# A nanobody against CutA, side chain by side chain

The starting design is a 113-residue nanobody set against two helical stretches of the divalent-cation tolerance protein CutA from a Planctomycetales bacterium. The structures and binding effects described here all come from prediction, not from experiment.

Target sequence: MTEFIELTTTTASEQEARELAQLLVDQRLAACVHISGPIRSIYRWQGELCDAVEFHCSIKSLAAHAAQLMQLIRQAHSYDTPQIIVIPVTDCDPSYAQWWREQVAPDDSR

Starting nanobody: QVQLQESGGGLVQPGGSLRLSCAASGTDVRKHIMGWYRQAPGKERELVASILRKGLTLYAESVEGRFTISRDNVKNTLYLQMNSLKPEDTAMYYCRDFSSESWGQGTQVTVSS

Predicted complex (target, then binder):
């Protein structure tokens, strides 16, 4: 079982990605959110070939937060059925890992 | 363009209650992630409550069970009900629309015996 995860989702706009990123960092549920895009998403849905422009969020967090993150992202997201994927992190630079833990630790200010 | 005006702060004894209001213009409180931050003297601003587009609410551990965020879509207003107040809740409170980088002037909450 891994300590860290990368969780990914895509949003319809950069503004939405930025809103989500800020929320997750300020809630101490993500150490970092990388936003990239625009990306082109090509997929088949109910027999139709779809082609959309989206923005990719890469969310650095803890495996312990995964269920909470998936629920939160579903509720924050403008899509009814957003793409949400959890990827286990098998290894990480020790100094980066220490910083990561500090960003997602429970608020201990009393 | 987004303008946020906080009100409802004041001096209250420990165990007391306050209700903060945030009148919003240039934005729709239903369509964005909205939140309340606070900043105590000598500390960084911290997010204490947020409400998501689909209505889920989130709280900092230090206020969970005592604070309730809500919104009134007709008045375009965000609220923070603060119960069982403690001296450590003393801070300037700011409302935020996460789609905007602007901050309001805040409203002071002071909890003192």
């Amino acid at each position: 079982m891994t300590e860290f995860i990368e969780l990914t989702t895509t949003t319809a706009s950069e503004q939405e990605a930025r809103e989500l990123a800020q929320l997750l960092v300020d809630q101490r549920l993500a150490a970092c959110v990388h936003i990239s895009g625009p990306i082109r998403s090509i997929y088949r849905w109910q027999g139709e070939l779809c082609d959309a422009v989206e923005f990719h969020c890469s969310i650095k967090s803890l495996a312990a937060h995964a269920a909470q993150l998936m629920q939160l992202i579903r509720q924050a997201h403008s899509y009814d059925t957003p793409q949400i994927i959890v990827i286990p992190v098998t290894d990480c630079d020790p100094s980066y890992a220490q910083w990561w833990r500090e960003q997602v630790a429970p608020d201990d200010s009393r | 363009q987004v303008q946020l005006q906080e009100s409802g702060g004041g001096l209250v004894q420990p165990g007391g209650s306050l209700r903060l209001s945030c009148a919003a213009s240039g934005t729709d409180v239903r369509k964005h992630i909205m939140g309340w931050y606070r900043q105590a003297p000598g500390k960084e601003r911290e997010l204490v409550a947020s409400i998501l587009r689909k209505g889920l609410t989130l709280y900092a551990e230090s206020v969970e069970g005592r604070f309730t965020i809500s919104r009134d879509n007709v008045k375009n207003t965000l609220y923070l009900q603060m119960n069982s107040l403690k001296p450590e809740d003393t801070a300037m409170y700011y409302c935020r629309d996460f789609s905007s980088e602007s901050w309001g002037q805040g409203t002071q909450v002071t909890v003192s015996s």

Numbering runs sequentially along each chain, without an antibody scheme. The binder's CDR1 and CDR3 lie along the target helix carrying Gln15, Glu19, Gln22 and Leu23. CDR2 covers the target's Leu72, Gln75 and Ala76 and reaches the loop beyond, while framework residues Tyr37 and Leu47 meet the target's Asp26.

Each step is compared with the parent sequence, the best design up to that point.

## CDR3 and CDR1 along the Glu19 helix

Step 1 combines Arg96→Thr and Ser99→Asn, and predicted affinity is essentially unchanged. The binder's Arg96 rests against the target's Gln22, which the shorter threonine does not reliably reach. Ser99 lies against the target's Gln15 and Glu19, whereas asparagine only grazes them and Glu16. A new hydrogen bond from the binder's Tyr37 to Gln22 may compensate. The parent sequence stays.

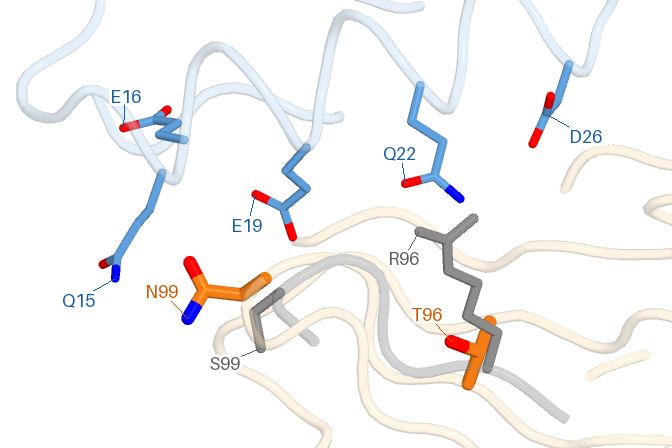
Arg96→Thr and Ser99→Asn near target Gln15, Glu19 and Gln22, with old side chains in gray, new ones in orange and target residues in blue. These views use one predicted model apiece and draw its polar contacts as dashes; only those that persist from model to model count as bonds in the text.

With His32→Tyr and Phe98→Leu, step 2 is also predicted to bind about as tightly as the parent sequence. The histidine's hydrogen bond to the target's Glu19 gives way to a tyrosine contact with Gln15. Leucine keeps the phenylalanine's contacts with the target's Gln22 and Leu23 but not Glu19. Other hydrogen bonds come and go, and neither substitution is kept.

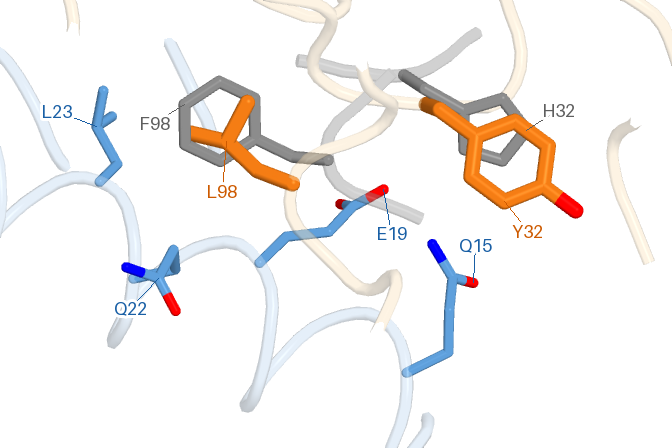
His32→Tyr and Phe98→Leu beside target Gln15, Glu19, Gln22 and Leu23.

## CDR2 around Leu72 and Gln75

Step 3 introduces Leu52→Lys and Leu56→Tyr. Predicted affinity is far lower, and the binder can no longer be placed reliably. In the parent sequence, Leu52 nestles among the target's Leu23, Leu72, Gln75 and Ala76, and Leu56 touches Gln75. Burying a charge in that largely nonpolar patch is a plausible cost, though the bulky tyrosine may contribute. Both are dropped.

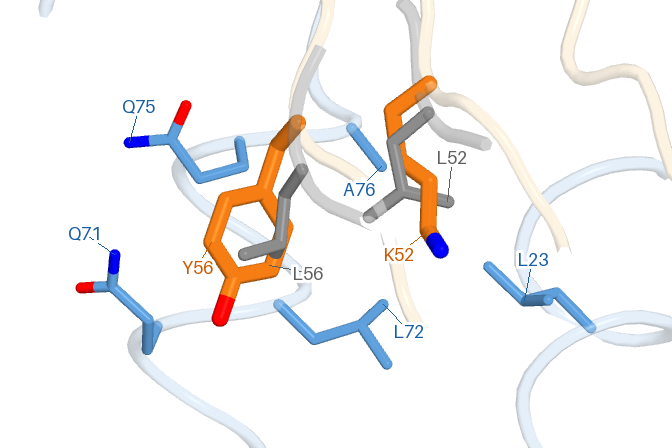
Leu52→Lys and Leu56→Tyr with target Leu23, Leu72, Gln75 and Ala76.

The step 4 variant, Lys54→Ser with Leu56→Arg, is predicted to bind more weakly and is set aside. The binder's Lys54 hydrogen-bonds to the target backbone at Arg74, His77 and Tyr79, where a helix ends and exposed carbonyls generally welcome a positive charge. Serine makes no lasting contact. Arg56 finds the backbone of the target's Gln75 and His77, but the binder sits differently, so this is no simple replacement for the lysine.

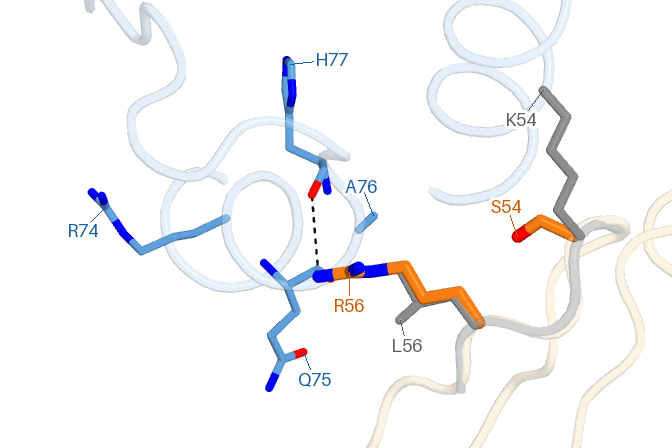
Lys54→Ser and Leu56→Arg near target Arg74 to His77, with the old binder laid onto the new pose.

In step 5, Leu52→His and Leu58→Trp lower predicted affinity. Both original leucines touch the target's Leu23 and Leu72, and neither replacement does: histidine retains only Gln75 and Ala76, and tryptophan only Gln27. The binder's Lys54 also loses its hydrogen bonds to the target's Gln75 and Tyr79. The rings seem to fit this patch poorly, and the leucines remain.

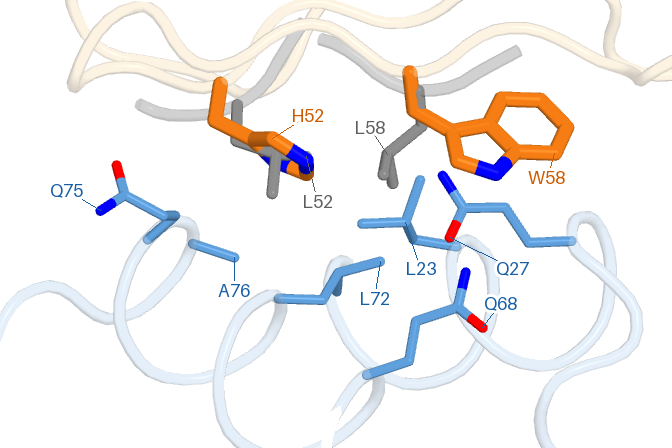
Leu52→His and Leu58→Trp among target Leu23, Gln27, Leu72, Gln75 and Ala76.

## The two flanks of the site

Step 6 pairs Leu56→Ala with Ser99→Asn, and the design is predicted to bind more tightly. Alanine still touches the target's Gln75, suggesting that leucine's extra bulk is unnecessary. Asn99 sits against the target's Gln15 and adds a backbone hydrogen bond to it. Meanwhile the binder's Ile33 gains a backbone hydrogen bond to the target's Glu19, as His32 loses its own bond there. This step cannot divide the credit, and both substitutions enter the parent sequence.

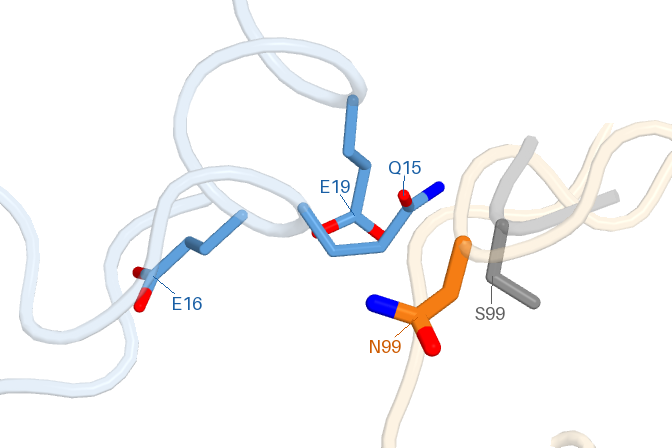
Ser99→Asn beside target Gln15, Glu16 and Glu19.

Ile33→Pro and Lys54→Leu follow in step 7, where predicted affinity falls steeply and no dependable binding arrangement emerges. Proline lacks the backbone NH with which Ile33 can bond to the target's Glu19, and leucine has no amine to offer the target's backbone carbonyls. Either loss could be responsible, and the pair is discarded.

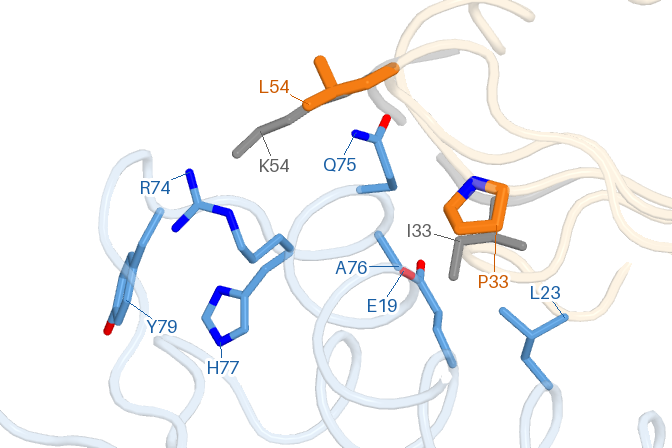
Ile33→Pro and Lys54→Leu with target Glu19, Leu23, Arg74, His77 and Tyr79.

## CDR3 over Leu23 and Gln15

Step 8 makes the single substitution Phe98→Lys and is predicted to bind far more weakly. The phenylalanine lies across the target's Glu19, Gln22 and Leu23, while the lysine variant yields no trustworthy complex. Despite the acidic residues nearby, this position appears to need a nonpolar partner for Leu23. The parent sequence is retained.

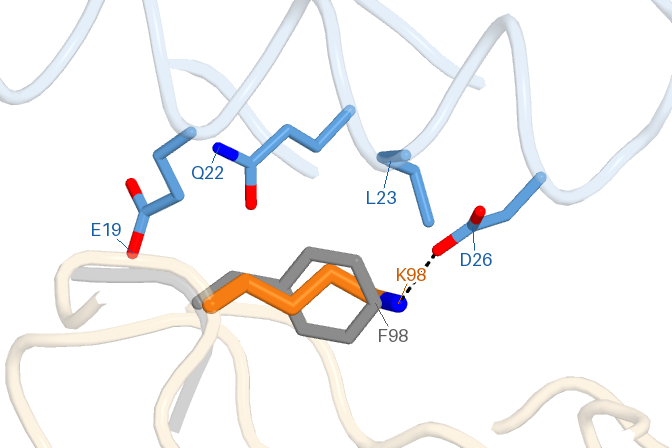
Phe98→Lys near target Glu19, Gln22, Leu23 and Asp26.

Phe98→Ile, in step 9, gives a much lower predicted affinity and is also left behind. Isoleucine touches the same target residues as phenylalanine, so its own contacts do not explain the drop. Elsewhere, the binder's Ile33 and Arg96 lose hydrogen bonds to the target's Glu19 and Gln22, although His32 and Asn99 gain others. Branching close to the backbone may disturb the loop.

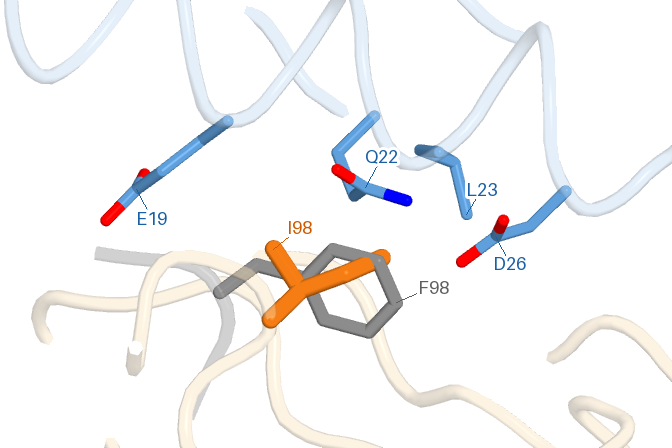
Phe98→Ile near target Glu19, Gln22, Leu23 and Asp26.

Step 10 tries Phe98→Leu alone, and predicted affinity is higher. Leucine's contact narrows to the target's Leu23, while the binder's Asn99 settles against Glu19. With fewer contacts at position 98, the benefit may come from shape: leucine is nonpolar, smaller than phenylalanine and branched farther out than isoleucine. It joins the parent sequence. The same substitution brought no predicted gain in step 2, with Tyr32 and an earlier background.

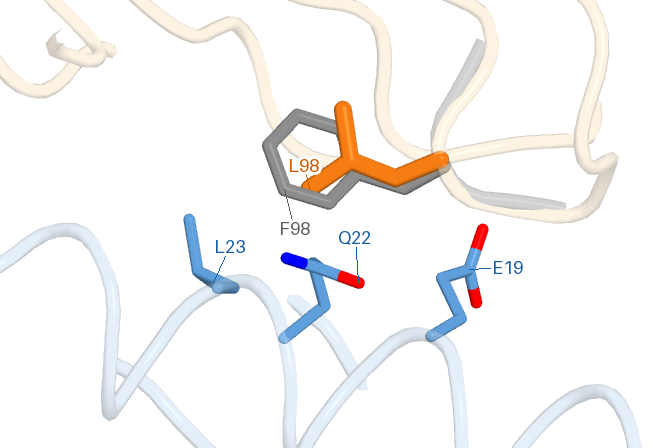
Phe98→Leu facing target Glu19, Gln22 and Leu23.

In step 11, Asn99→Ser restores the starting residue and is predicted to bind more weakly. Asparagine touches the target's Glu19, while serine does that and also meets Gln15, with a backbone hydrogen bond. The contacts therefore leave the result unexplained, but the single substitution shows that asparagine is preferred in this background, and it stays.

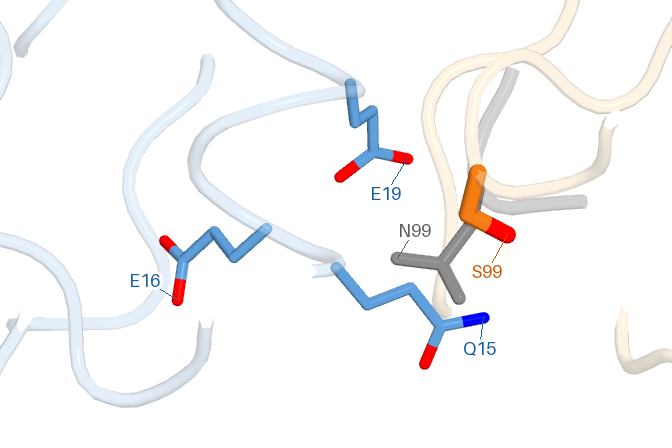
Asn99→Ser beside target Gln15, Glu16 and Glu19.

## Around Glu16, Glu19 and the adjoining loop

Step 12 brings Arg53→Tyr and Leu98→Arg. The variant is predicted to bind much more weakly and has no convincing placement. The binder's Arg53 forms salt bridges with the target's Glu16 and Glu19 and hydrogen-bonds to the Ala76 backbone. Tyrosine cannot supply that charge, and Arg98 puts one where leucine met the target's Leu23. Both could hurt, and neither is adopted.

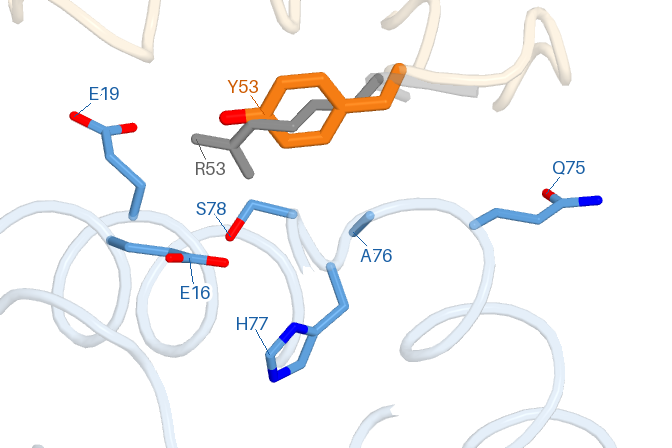
Arg53→Tyr with target Glu16, Glu19, Ala76 and Ser78.

For Ile33→Arg and Lys54→Arg, in step 13, predicted affinity is again far lower, with no reliable model of the complex. Ile33 fits against the target's Glu19, Leu23 and Ala76, a space that may not accept a long, charged side chain. Arg54 preserves lysine's charge but changes the geometry offered to the target backbone. Their effects cannot be separated, and the parent sequence stands.

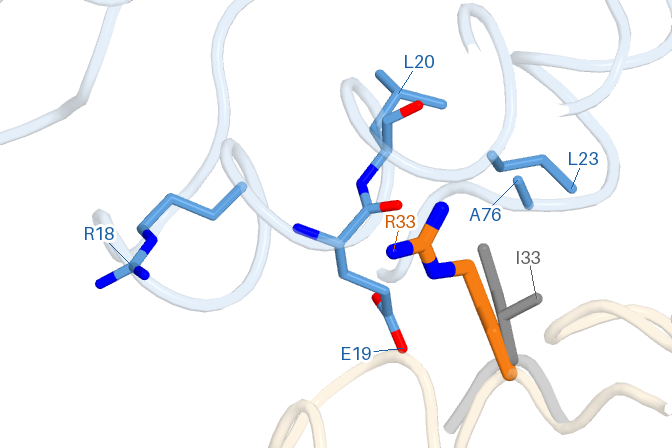
Ile33→Arg near target Glu19, Leu20, Leu23 and Ala76, with the variant laid onto the earlier design's pose.

Arg53→Ile and Lys54→Gln make up step 14, which is predicted to bind more weakly. The binder shifts: Ile53 leans on the target's Glu19 and bonds to it through the backbone, while Gln54 touches Gln15 instead of the region from Arg74 to Tyr79. The two positive charges probably help locate CDR2, and both remain in the parent sequence.

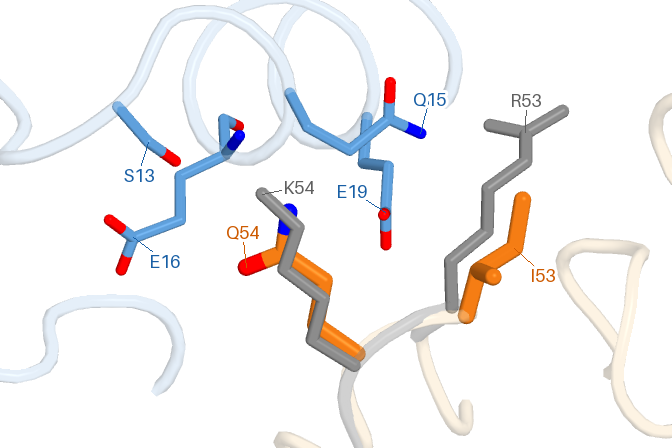
Arg53→Ile and Lys54→Gln near target Gln15, Glu16 and Glu19, with the old binder laid onto the new pose.

## The patch around Leu23 and Ala76

Step 15 combines Met34→Phe with Leu52→Val, and predicted affinity rises. Valine keeps leucine's contacts with the target's Gln75 and Ala76 but gives up Leu23 and Leu72. Position 34 does not consistently touch the target with either side chain, so any effect there is presumably indirect. The binder's Glu101 gains a hydrogen bond to the target's Gln22, while Ile33 leaves Ala76. These contacts do not clearly account for the gain, and both substitutions carry forward.

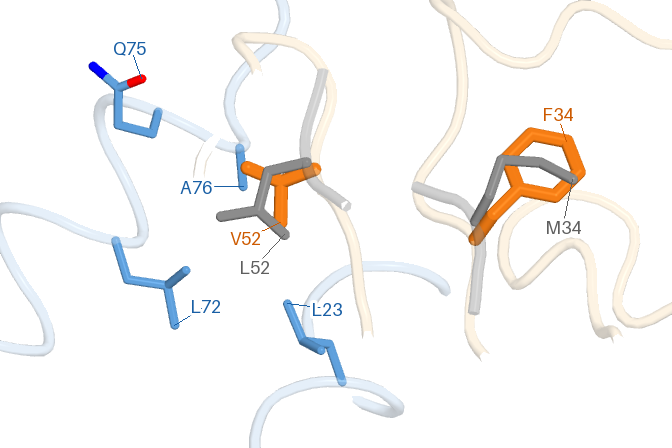
Met34→Phe and Leu52→Val, shown with target Leu23, Leu72, Gln75 and Ala76.

With Val52→Ala and Leu58→Arg, step 16 is predicted to bind far more weakly, and its position on the target is uncertain. In the parent sequence, Leu58 still covers the target's Leu23, Gln27 and Leu72. Placing a charge there while shrinking the side chain against Gln75 and Ala76 probably leaves the patch poorly covered. The pair is dropped.

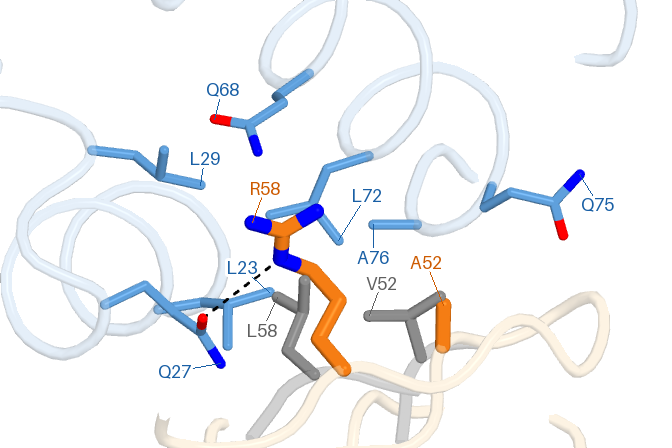
Val52→Ala and Leu58→Arg among target Leu23, Gln27, Leu72, Gln75 and Ala76.

Step 17 tests Ile33→Tyr alone, and predicted affinity is much lower. Tyrosine keeps isoleucine's contacts with the target's Glu19 and Leu23, adds Leu20 and Ala76, and hydrogen-bonds to the Ala76 backbone. However, the binder's Arg96 and Glu101 both lose their hydrogen bonds to the target's Gln22. The larger ring may push CDR3 out of position, and isoleucine is retained.

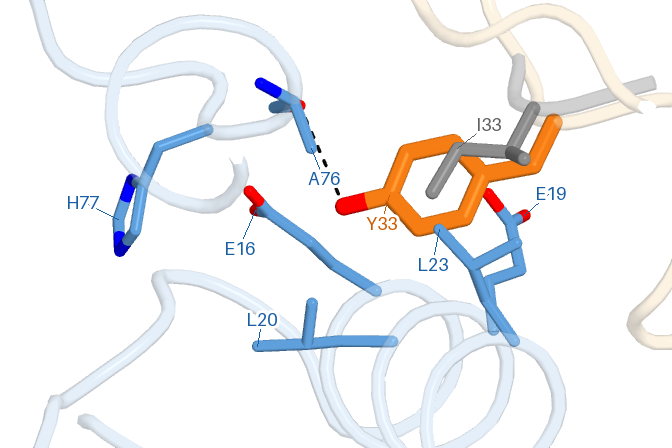
Ile33→Tyr with target Glu19, Leu20, Leu23 and Ala76.

## What this target wants from a binder

The best design comes from step 15 and carries Met34→Phe, Leu52→Val, Leu56→Ala, Phe98→Leu and Ser99→Asn. It is predicted to bind far more tightly than the start, with a confidently modelled interface.

Final nanobody: QVQLQESGGGLVQPGGSLRLSCAASGTDVRKHIFGWYRQAPGKERELVASIVRKGATLYAESVEGRFTISRDNVKNTLYLQMNSLKPEDTAMYYCRDLNSESWGQGTQVTVSS

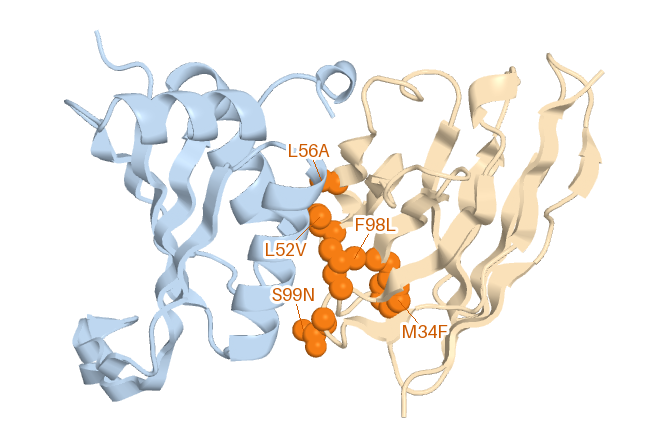
The final complex, with the target in pale blue, the binder in pale orange and side chains that differ from the start as orange spheres.

The predictions favor moderately sized aliphatic side chains over the target's Leu23, Leu72 and Ala76: Ile33, Val52, Leu58 and Leu98 on the binder. Shape matters as well as hydrophobicity, since leucine fares far better than isoleucine at 98. Alanine suffices at 56, and Phe34 is supported only together with Val52.

Around that center, the models favor the binder's Arg53 against the target's Glu16 and Glu19, and Lys54 against the backbone from Arg74 to Tyr79, though both were only replaced in paired substitutions. In CDR3, Asn99 is preferred to serine, while Arg96 and Glu101 hydrogen-bond to the target's Gln22, and Glu101 pairs with its Arg18. Framework residues Tyr37 and Leu47 stay against the target's Asp26.

The predictions argue against tyrosine at binder position 33, removing the positive charges at 53 and 54, and adding them at 33, 52, 58 or 98, although only position 98 received a charge in isolation. Extra contacts alone are a poor guide to predicted affinity on this surface.